Side-chain substitutions in a nanobody designed against UPF0235 protein HKL85_03185

The starting design was a 112-residue nanobody modelled against a helix and the neighbouring strands of UPF0235 protein HKL85_03185, from Actinomycetota. All structures and outcomes here came from computational prediction, and real binding may differ.

Target sequence: MHHEQITIGVHVHPGSRHPGVGGVHGSSLVVRVAPRAVDGAANEGVLLAIAQAFDLRRHEVNFMRVTRSREKVIQLRGDAAMLTKRFEELCGARD

Starting nanobody: EVQLVESGGGLVQAGGSLRLSCVASGITLRRRATAWYRQPPGNERDWVATIVRSITFYADSVKGRFTVSRDNAKNTLYLQMNSLEPEDTATYYCWDSREDIWGQGTLVTVSS

Predicted complex (target, then binder):
């Protein structure tokens, strides 16, 4: 049984021409999404981007608390070794 | 050759503290994702804590009692274990994600 829960900080850049997950802002992983942050799909877009980046299913990625802030706190459920490896790779993607 | 060497294990009474060290050679730990795991006798290896850059994550069972840290000058990963319980009895391993390598382990025994 290798399902653990980790909580990561995420810094969201809305309206980006280069959508993706990678790099760090302070202690937060950076997520860039194309649409404007104010539309109703922005939060779902963040969760889907994170799920794809970590190779997780959508239900394995959830907000710990829903906020209006660009700083989000997200719970990931999965194998700790895979999550650790992937988190490090994503942190270094944009230097 | 890349190598990880754990030390600092031993016998300790419940409620006590212990600090484990993992000295790395052949790699530089700075900015790398490294972790502590433990294997209780007769059981699977369980994740304990991860450090990536300055960001740390902990298994629920150790949160608040264990602290992972890194000294870049000494190229050493640490695990500070406080308020130890008999359930913490295990061989503790450090792990490097990039090389996918483990140390030899250091045994921690917590007696009641």
């Amino acid at each position: 049984m290798h399902h653990e829960q980790i909580t990561i900080g995420v810094h969201v850049h809305p309206g980006s021409r280069h959508p993706g997950v990678g790099g760090v802002h302070g202690s937060s992983l950076v997520v860039r999404v194309a649409p404007r942050a104010v539309d109703g799909a922005a939060n779902e877009g963040v969760l889907l981007a994170i799920a794809q980046a970590f190779d997780l299913r959508r239900h394995e990625v959830n907000f710990m608390r829903v906020t209006r802030s660009r700083e989000k706190v997200i719970q990931l459920r999965g194998d700790a070794a895979m999550l650790t490896k992937r988190f490090e790779e994503l942190c270094g993607a944009r230097d | 050759e890349v190598q990880l060497v754990e030390s600092g294990g031993g016998l300790v009474q419940a409620g006590g503290s212990l600090r484990l060290s993992c000295v790395a050679s052949g790699i530089t730990l700075r900015r790398r994702a490294t972790a502590w795991y433990r294997q209780p006798p007769g059981n699977e290896r369980d994740w304990v804590a991860t450090i990536v850059r300055s960001i740390t994550f902990y298994a629920d069972s150790v949160k608040g009692r264990f602290t992972v840290s890194r000294d870049n000058a000494k190229n050493t990963l640490y695990l500070q274990m406080n308020s130890l319980e008999p359930e913490d009895t295990a061989t503790y391993y450090c792990w490097d994600s990039r090389e996918d390598i483990w140390g030899q382990g250091t045994l921690v025994t917590v007696s009641s």

Residues are numbered sequentially along each chain. In the binder's second binding loop, CDR2, Val52, Ile55 and Phe57 gathered around target Phe87. From CDR3, Trp95 and Ser97 lay along the target helix, and Arg98 formed a salt bridge with target Glu88. Binder Trp47, in the framework, covered target Glu4, Ile6 and Ala80. Each trial altered the parent sequence, meaning the best nanobody so far.

Trial 1 changed arginine 32 to isoleucine in CDR1, where the arginine only grazed target Glu88. The substitution was predicted to be severely damaging. The nanobody could no longer be placed reliably. So slight a contact does not explain this, although positive charge near the glutamate may have mattered.

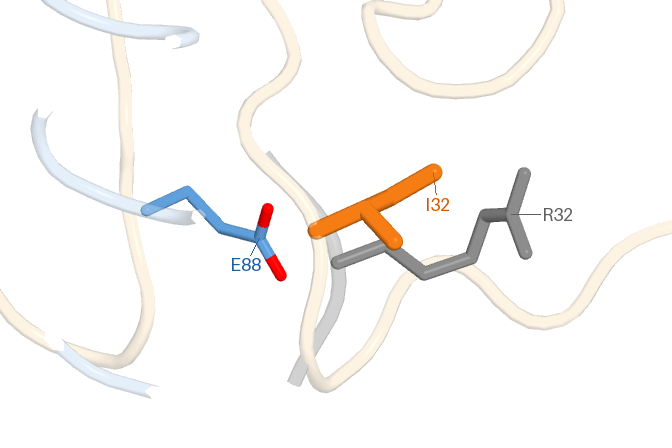
Arginine 32 to isoleucine beside target Glu88, with the old side chain gray, the new one orange and the target blue. The close-ups each come from a single predicted structure, whose polar contacts are dashed; the description keeps to bonds found in a majority of the models.

In trial 2, the substitution was serine 54 to tyrosine, at a CDR2 position that brushed target Ser27. The result was a predicted loss. Tyrosine found no steady partner, and although binder Phe57 reached target Thr84, hydrogen bonds to target Thr84 and the Cys91 backbone disappeared, as did packing on Glu4. The ring may have displaced the loop.

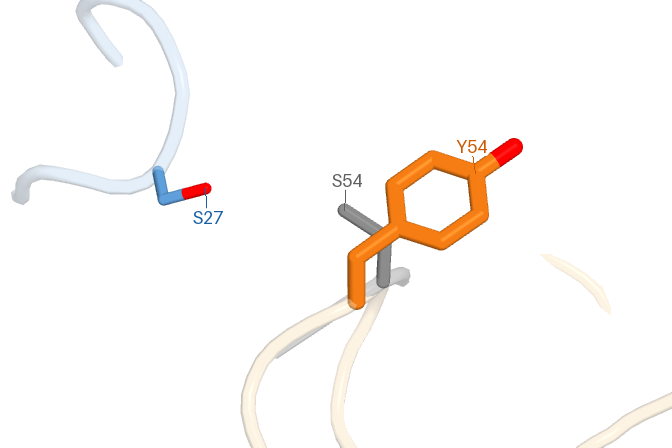
Serine 54 to tyrosine, with target Ser27.

Trial 3 changed valine 52 to tyrosine in CDR2, where valine rested against target Phe87 and Glu88. A large loss was predicted. No dependable arrangement emerged, suggesting too little room for a ring against the helix.

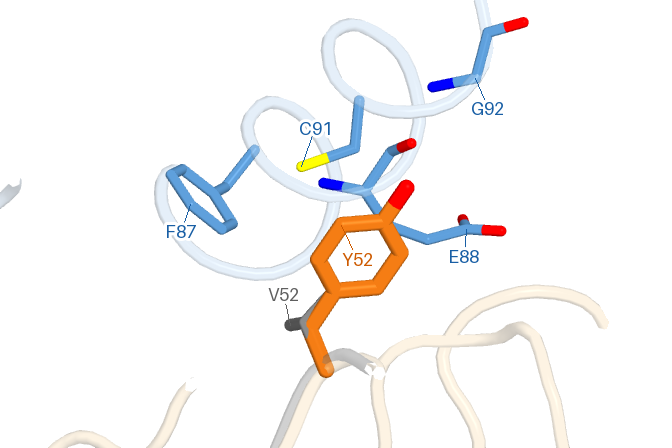
Valine 52 to tyrosine, overlaid on the parent pose, with target Phe87, Glu88, Cys91 and Gly92.

Trial 4 combined arginine 32 to alanine, near target Glu88, with phenylalanine 57 to methionine, removing a ring that touched target Ile6, Ile8 and Phe87. The pair was predicted to be highly damaging. The complex became uncertain, and either the missing charge or the missing ring could have been responsible.

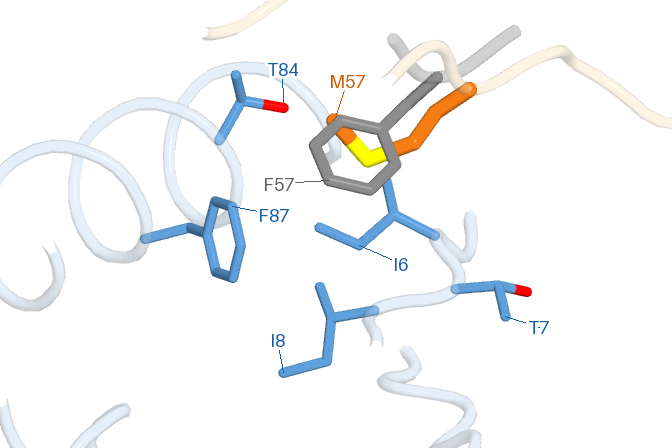
Phenylalanine 57 to methionine, with target Ile6, Ile8 and Phe87.

Trial 5 changed arginine 98 to tyrosine, replacing the CDR3 partner of target Glu88. This brought a large predicted loss. The binder had no convincing placement, perhaps because a neutral ring could not complement the acidic side chain.

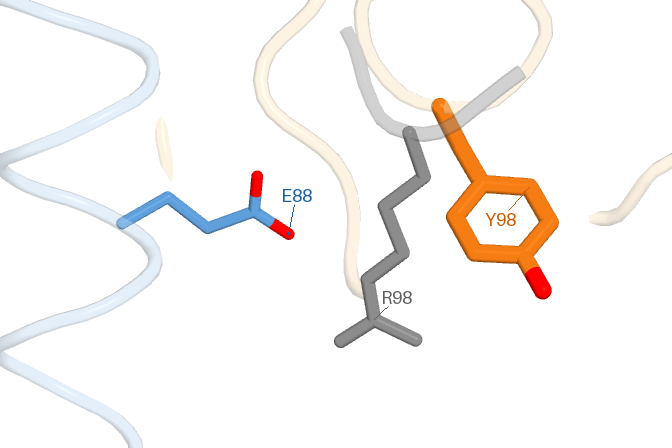
Arginine 98 to tyrosine, with target Glu88.

Trial 6 paired serine 54 to threonine, near target Ser27, with serine 97 to arginine, against target Lys85. Together they were predicted to be severely damaging. The interface was unresolved. A long cation beside lysine might cause crowding or repulsion, but neither substitution was tested alone.

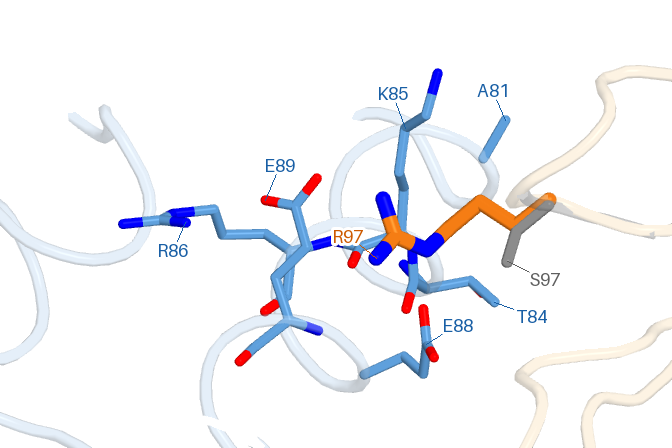
Serine 97 to arginine, overlaid on the parent pose, with target Thr84, Lys85 and Glu88.

Trial 7 changed valine 52 to phenylalanine, at the contact with target Phe87 and Glu88. The predicted loss was large, and no trustworthy complex formed. Since phenylalanine lacks tyrosine's hydroxyl, bulk was the likelier problem in both cases.

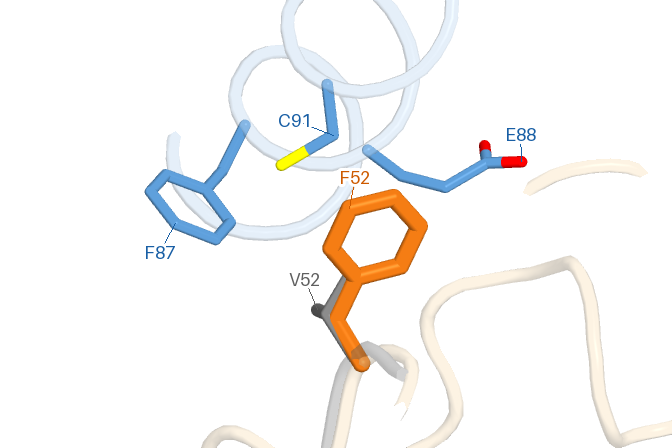
Valine 52 to phenylalanine, overlaid on the parent pose, with target Phe87, Glu88 and Cys91.

In trial 8, serine 97 to threonine and arginine 98 to histidine altered the CDR3 residues touching target Lys85 and Glu88, respectively. A heavy loss was predicted, with the binder's position left in doubt. Histidine is mostly neutral, so lost charge was again plausible, though threonine may have contributed.

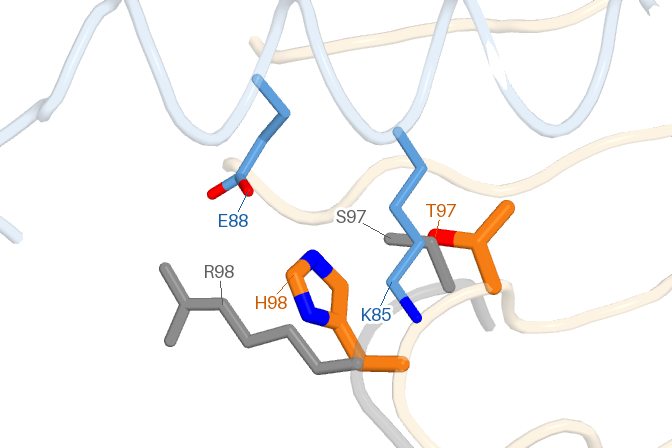
Serine 97 to threonine and arginine 98 to histidine, with target Lys85 and Glu88.

Trial 9 changed isoleucine 55 to valine in CDR2, where isoleucine contacted target Ser27 and Phe87. This was predicted to be advantageous, and the variant replaced the starting design as the parent sequence. Valine kept only the Phe87 contact, while binder Ser54 gained a hydrogen bond to target Ser27, and the backbone of binder Ala33 gained one to target Glu88. Hydrogen bonds to target Thr84 and Cys91 were lost, and packing on Thr84 passed from binder Trp95 to Phe57. Removing one carbon may have let the loop settle more comfortably.

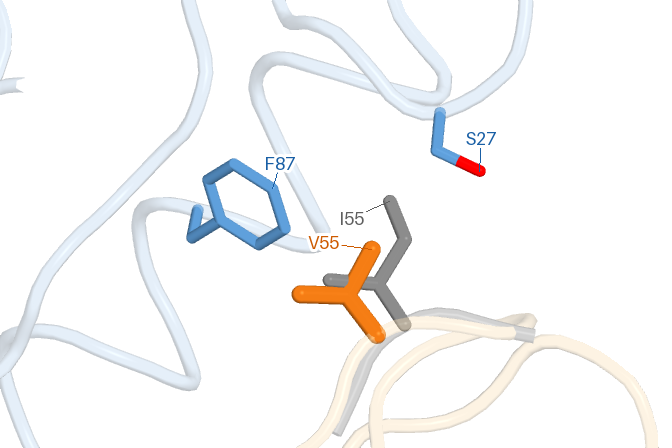
Isoleucine 55 to valine, with target Ser27 and Phe87.

Trial 10 changed arginine 53 to lysine, at a CDR2 position lying against target Cys91. It was predicted to be strongly damaging, leaving no reliable binding geometry. Because the charge was preserved, arginine's reach or its flat guanidinium group probably mattered.

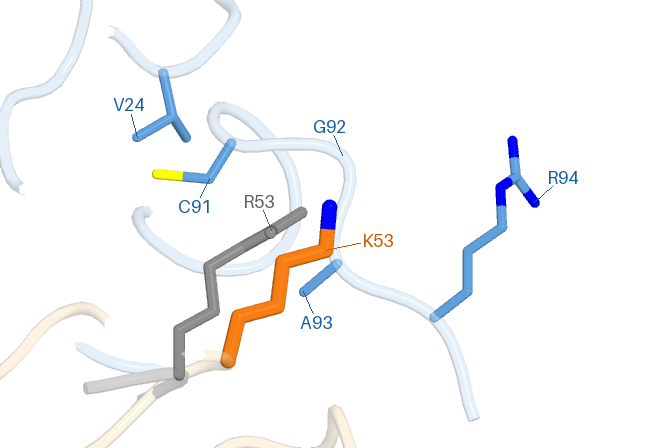
Arginine 53 to lysine, with target Val24, Cys91 and Gly92.

In trial 11, arginine 98 to asparagine replaced the residue bridging to target Glu88. A large predicted loss followed, and contacts could not be assigned. Small and large neutral replacements had now fared alike, pointing to a need for positive charge.

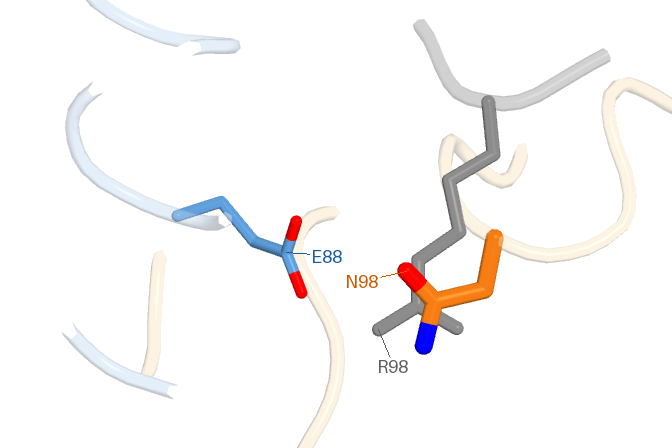
Arginine 98 to asparagine, with target Glu88.

Trial 12 changed valine 55 to leucine, against target Phe87. The substitution was predicted to be severely damaging. No credible placement remained. Valine and isoleucine both branch at the beta carbon, whereas leucine branches farther out, so shape probably counted for more than hydrophobicity alone.

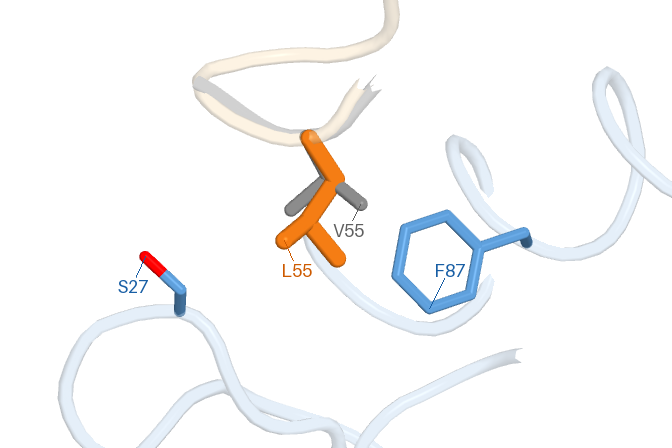
Valine 55 to leucine, overlaid on the parent pose, with target Ser27 and Phe87.

Trial 13 changed phenylalanine 57 to tryptophan, where the CDR2 ring touched target Ile6, Ile8, Thr84 and Phe87. The outcome was a predicted gain, and tryptophan joined Val55 in the parent sequence. It kept those contacts, reached target Leu83 and hydrogen-bonded to the backbone of target Thr7. Elsewhere, binder Thr50 regained its hydrogen bond to target Thr84, binder Ala33 packed on the same residue, and binder Tyr37 bonded to the backbone of target Ala81. The larger indole probably filled the hydrophobic space between strand and helix better, while offering a hydrogen bond donor that phenylalanine lacks.

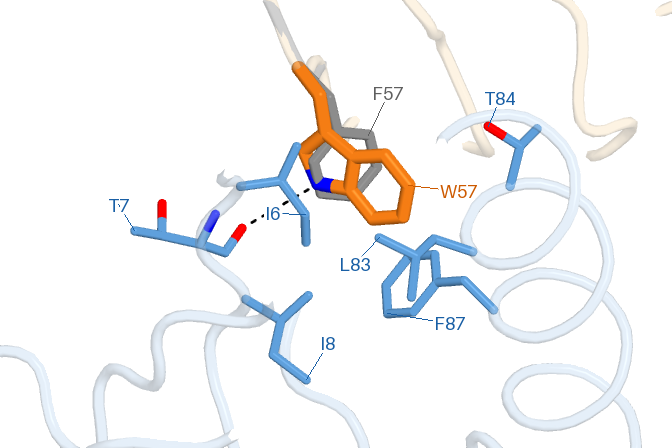
Phenylalanine 57 to tryptophan, with target Ile6, Thr7, Ile8, Leu83, Thr84 and Phe87.

Trial 14 combined alanine 33 to glycine in CDR1 with serine 97 to alanine in CDR3. Ala33 packed against target Thr84 and Glu88, while Ser97 touched target Lys85 and by now also hydrogen-bonded to Glu88. The pair was predicted to be advantageous, and both entered the parent sequence. Gly33 retained only the backbone hydrogen bond to target Glu88, and Ala97 only the packing on target Lys85. These reduced contacts do not explain the gain, and neither substitution can be credited separately.

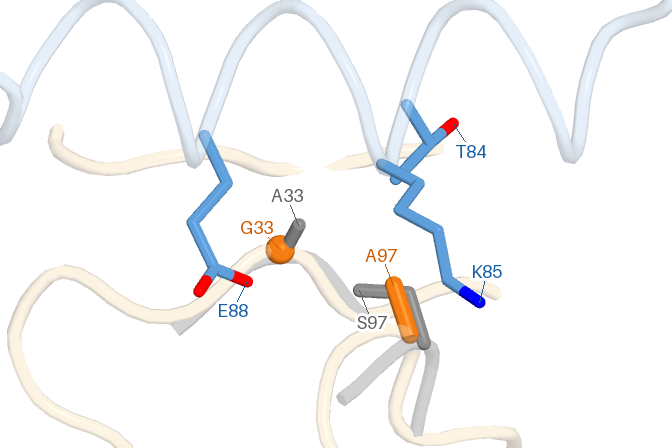
Alanine 33 to glycine and serine 97 to alanine, with target Thr84, Lys85 and Glu88.

Trial 15 changed valine 52 to leucine and arginine 53 to glycine in CDR2. The valine touched target Phe87 and Glu88; the arginine now lay against target Val24 and Cys91 and formed a salt bridge with Asp95. The predicted loss was severe, with no well-defined complex. Extra bulk at 52, lost arginine contacts or a more flexible loop could each have contributed.

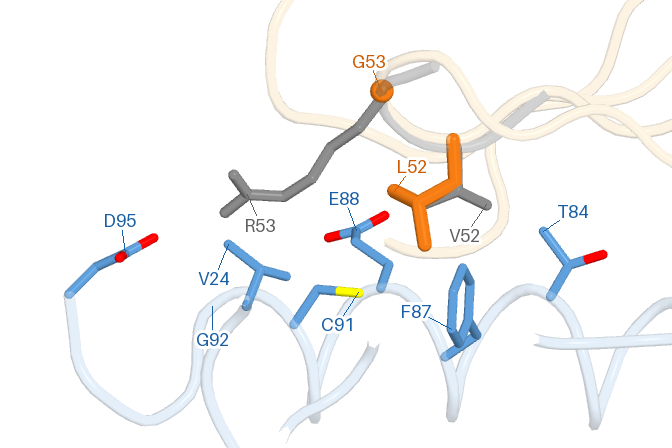
Valine 52 to leucine and arginine 53 to glycine, overlaid on the parent pose, with target Val24, Phe87, Glu88, Cys91 and Asp95.

Trial 16 paired threonine 50 to serine in CDR2 with arginine 98 to lysine, altering the hydrogen bond partner of target Thr84 and the salt bridge partner of target Glu88. The pair was predicted to be tolerated, with essentially no change, and the parent sequence was retained. Serine preserved both bonding and packing with Thr84. Lysine scarcely reached Glu88, and binder Trp47 lost contact with target Ile6. A nearby positive charge may therefore suffice at 98 without a close salt bridge, at least in this background.

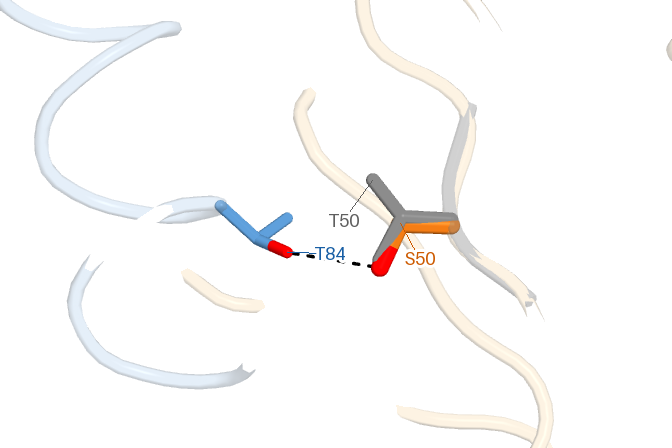
Threonine 50 to serine, with target Thr84.

The best design came from trial 14 and carried Gly33, Val55, Trp57 and Ala97. It represented a large predicted gain over the start, with a confidently modelled interface.

Final nanobody: EVQLVESGGGLVQAGGSLRLSCVASGITLRRRGTAWYRQPPGNERDWVATIVRSVTWYADSVKGRFTVSRDNAKNTLYLQMNSLEPEDTATYYCWDAREDIWGQGTLVTVSS

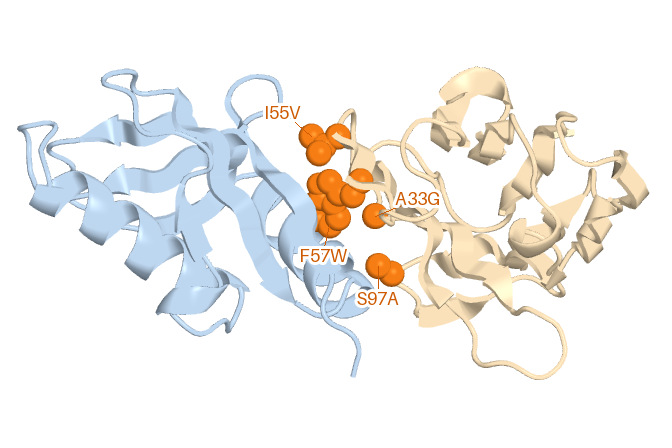
The final complex, with the target pale blue, the binder pale orange and side chains that differ from the start as orange spheres.

Against this target, the predictions favored a closely fitted CDR2 around target Phe87: tryptophan at binder position 57, spanning strand and helix, and compact, beta-branched valines at 52 and 55. Binder Trp47 and Trp95 supplied further packing but were never varied. Around this core, the favored binder had arginine at 53 reaching target Cys91 and Asp95, a positive side chain at 98 near target Glu88, and small hydroxyl groups at 50 and 54 for target Thr84 and Ser27. Glycine at 33 and alanine at 97 were favored as a pair. The binder substitutions to avoid, by these predictions, were aromatic rings at 52 or 54, leucine at 55, lysine at 53, neutral residues at 98, and replacement of Arg32, despite its slight contact with the target.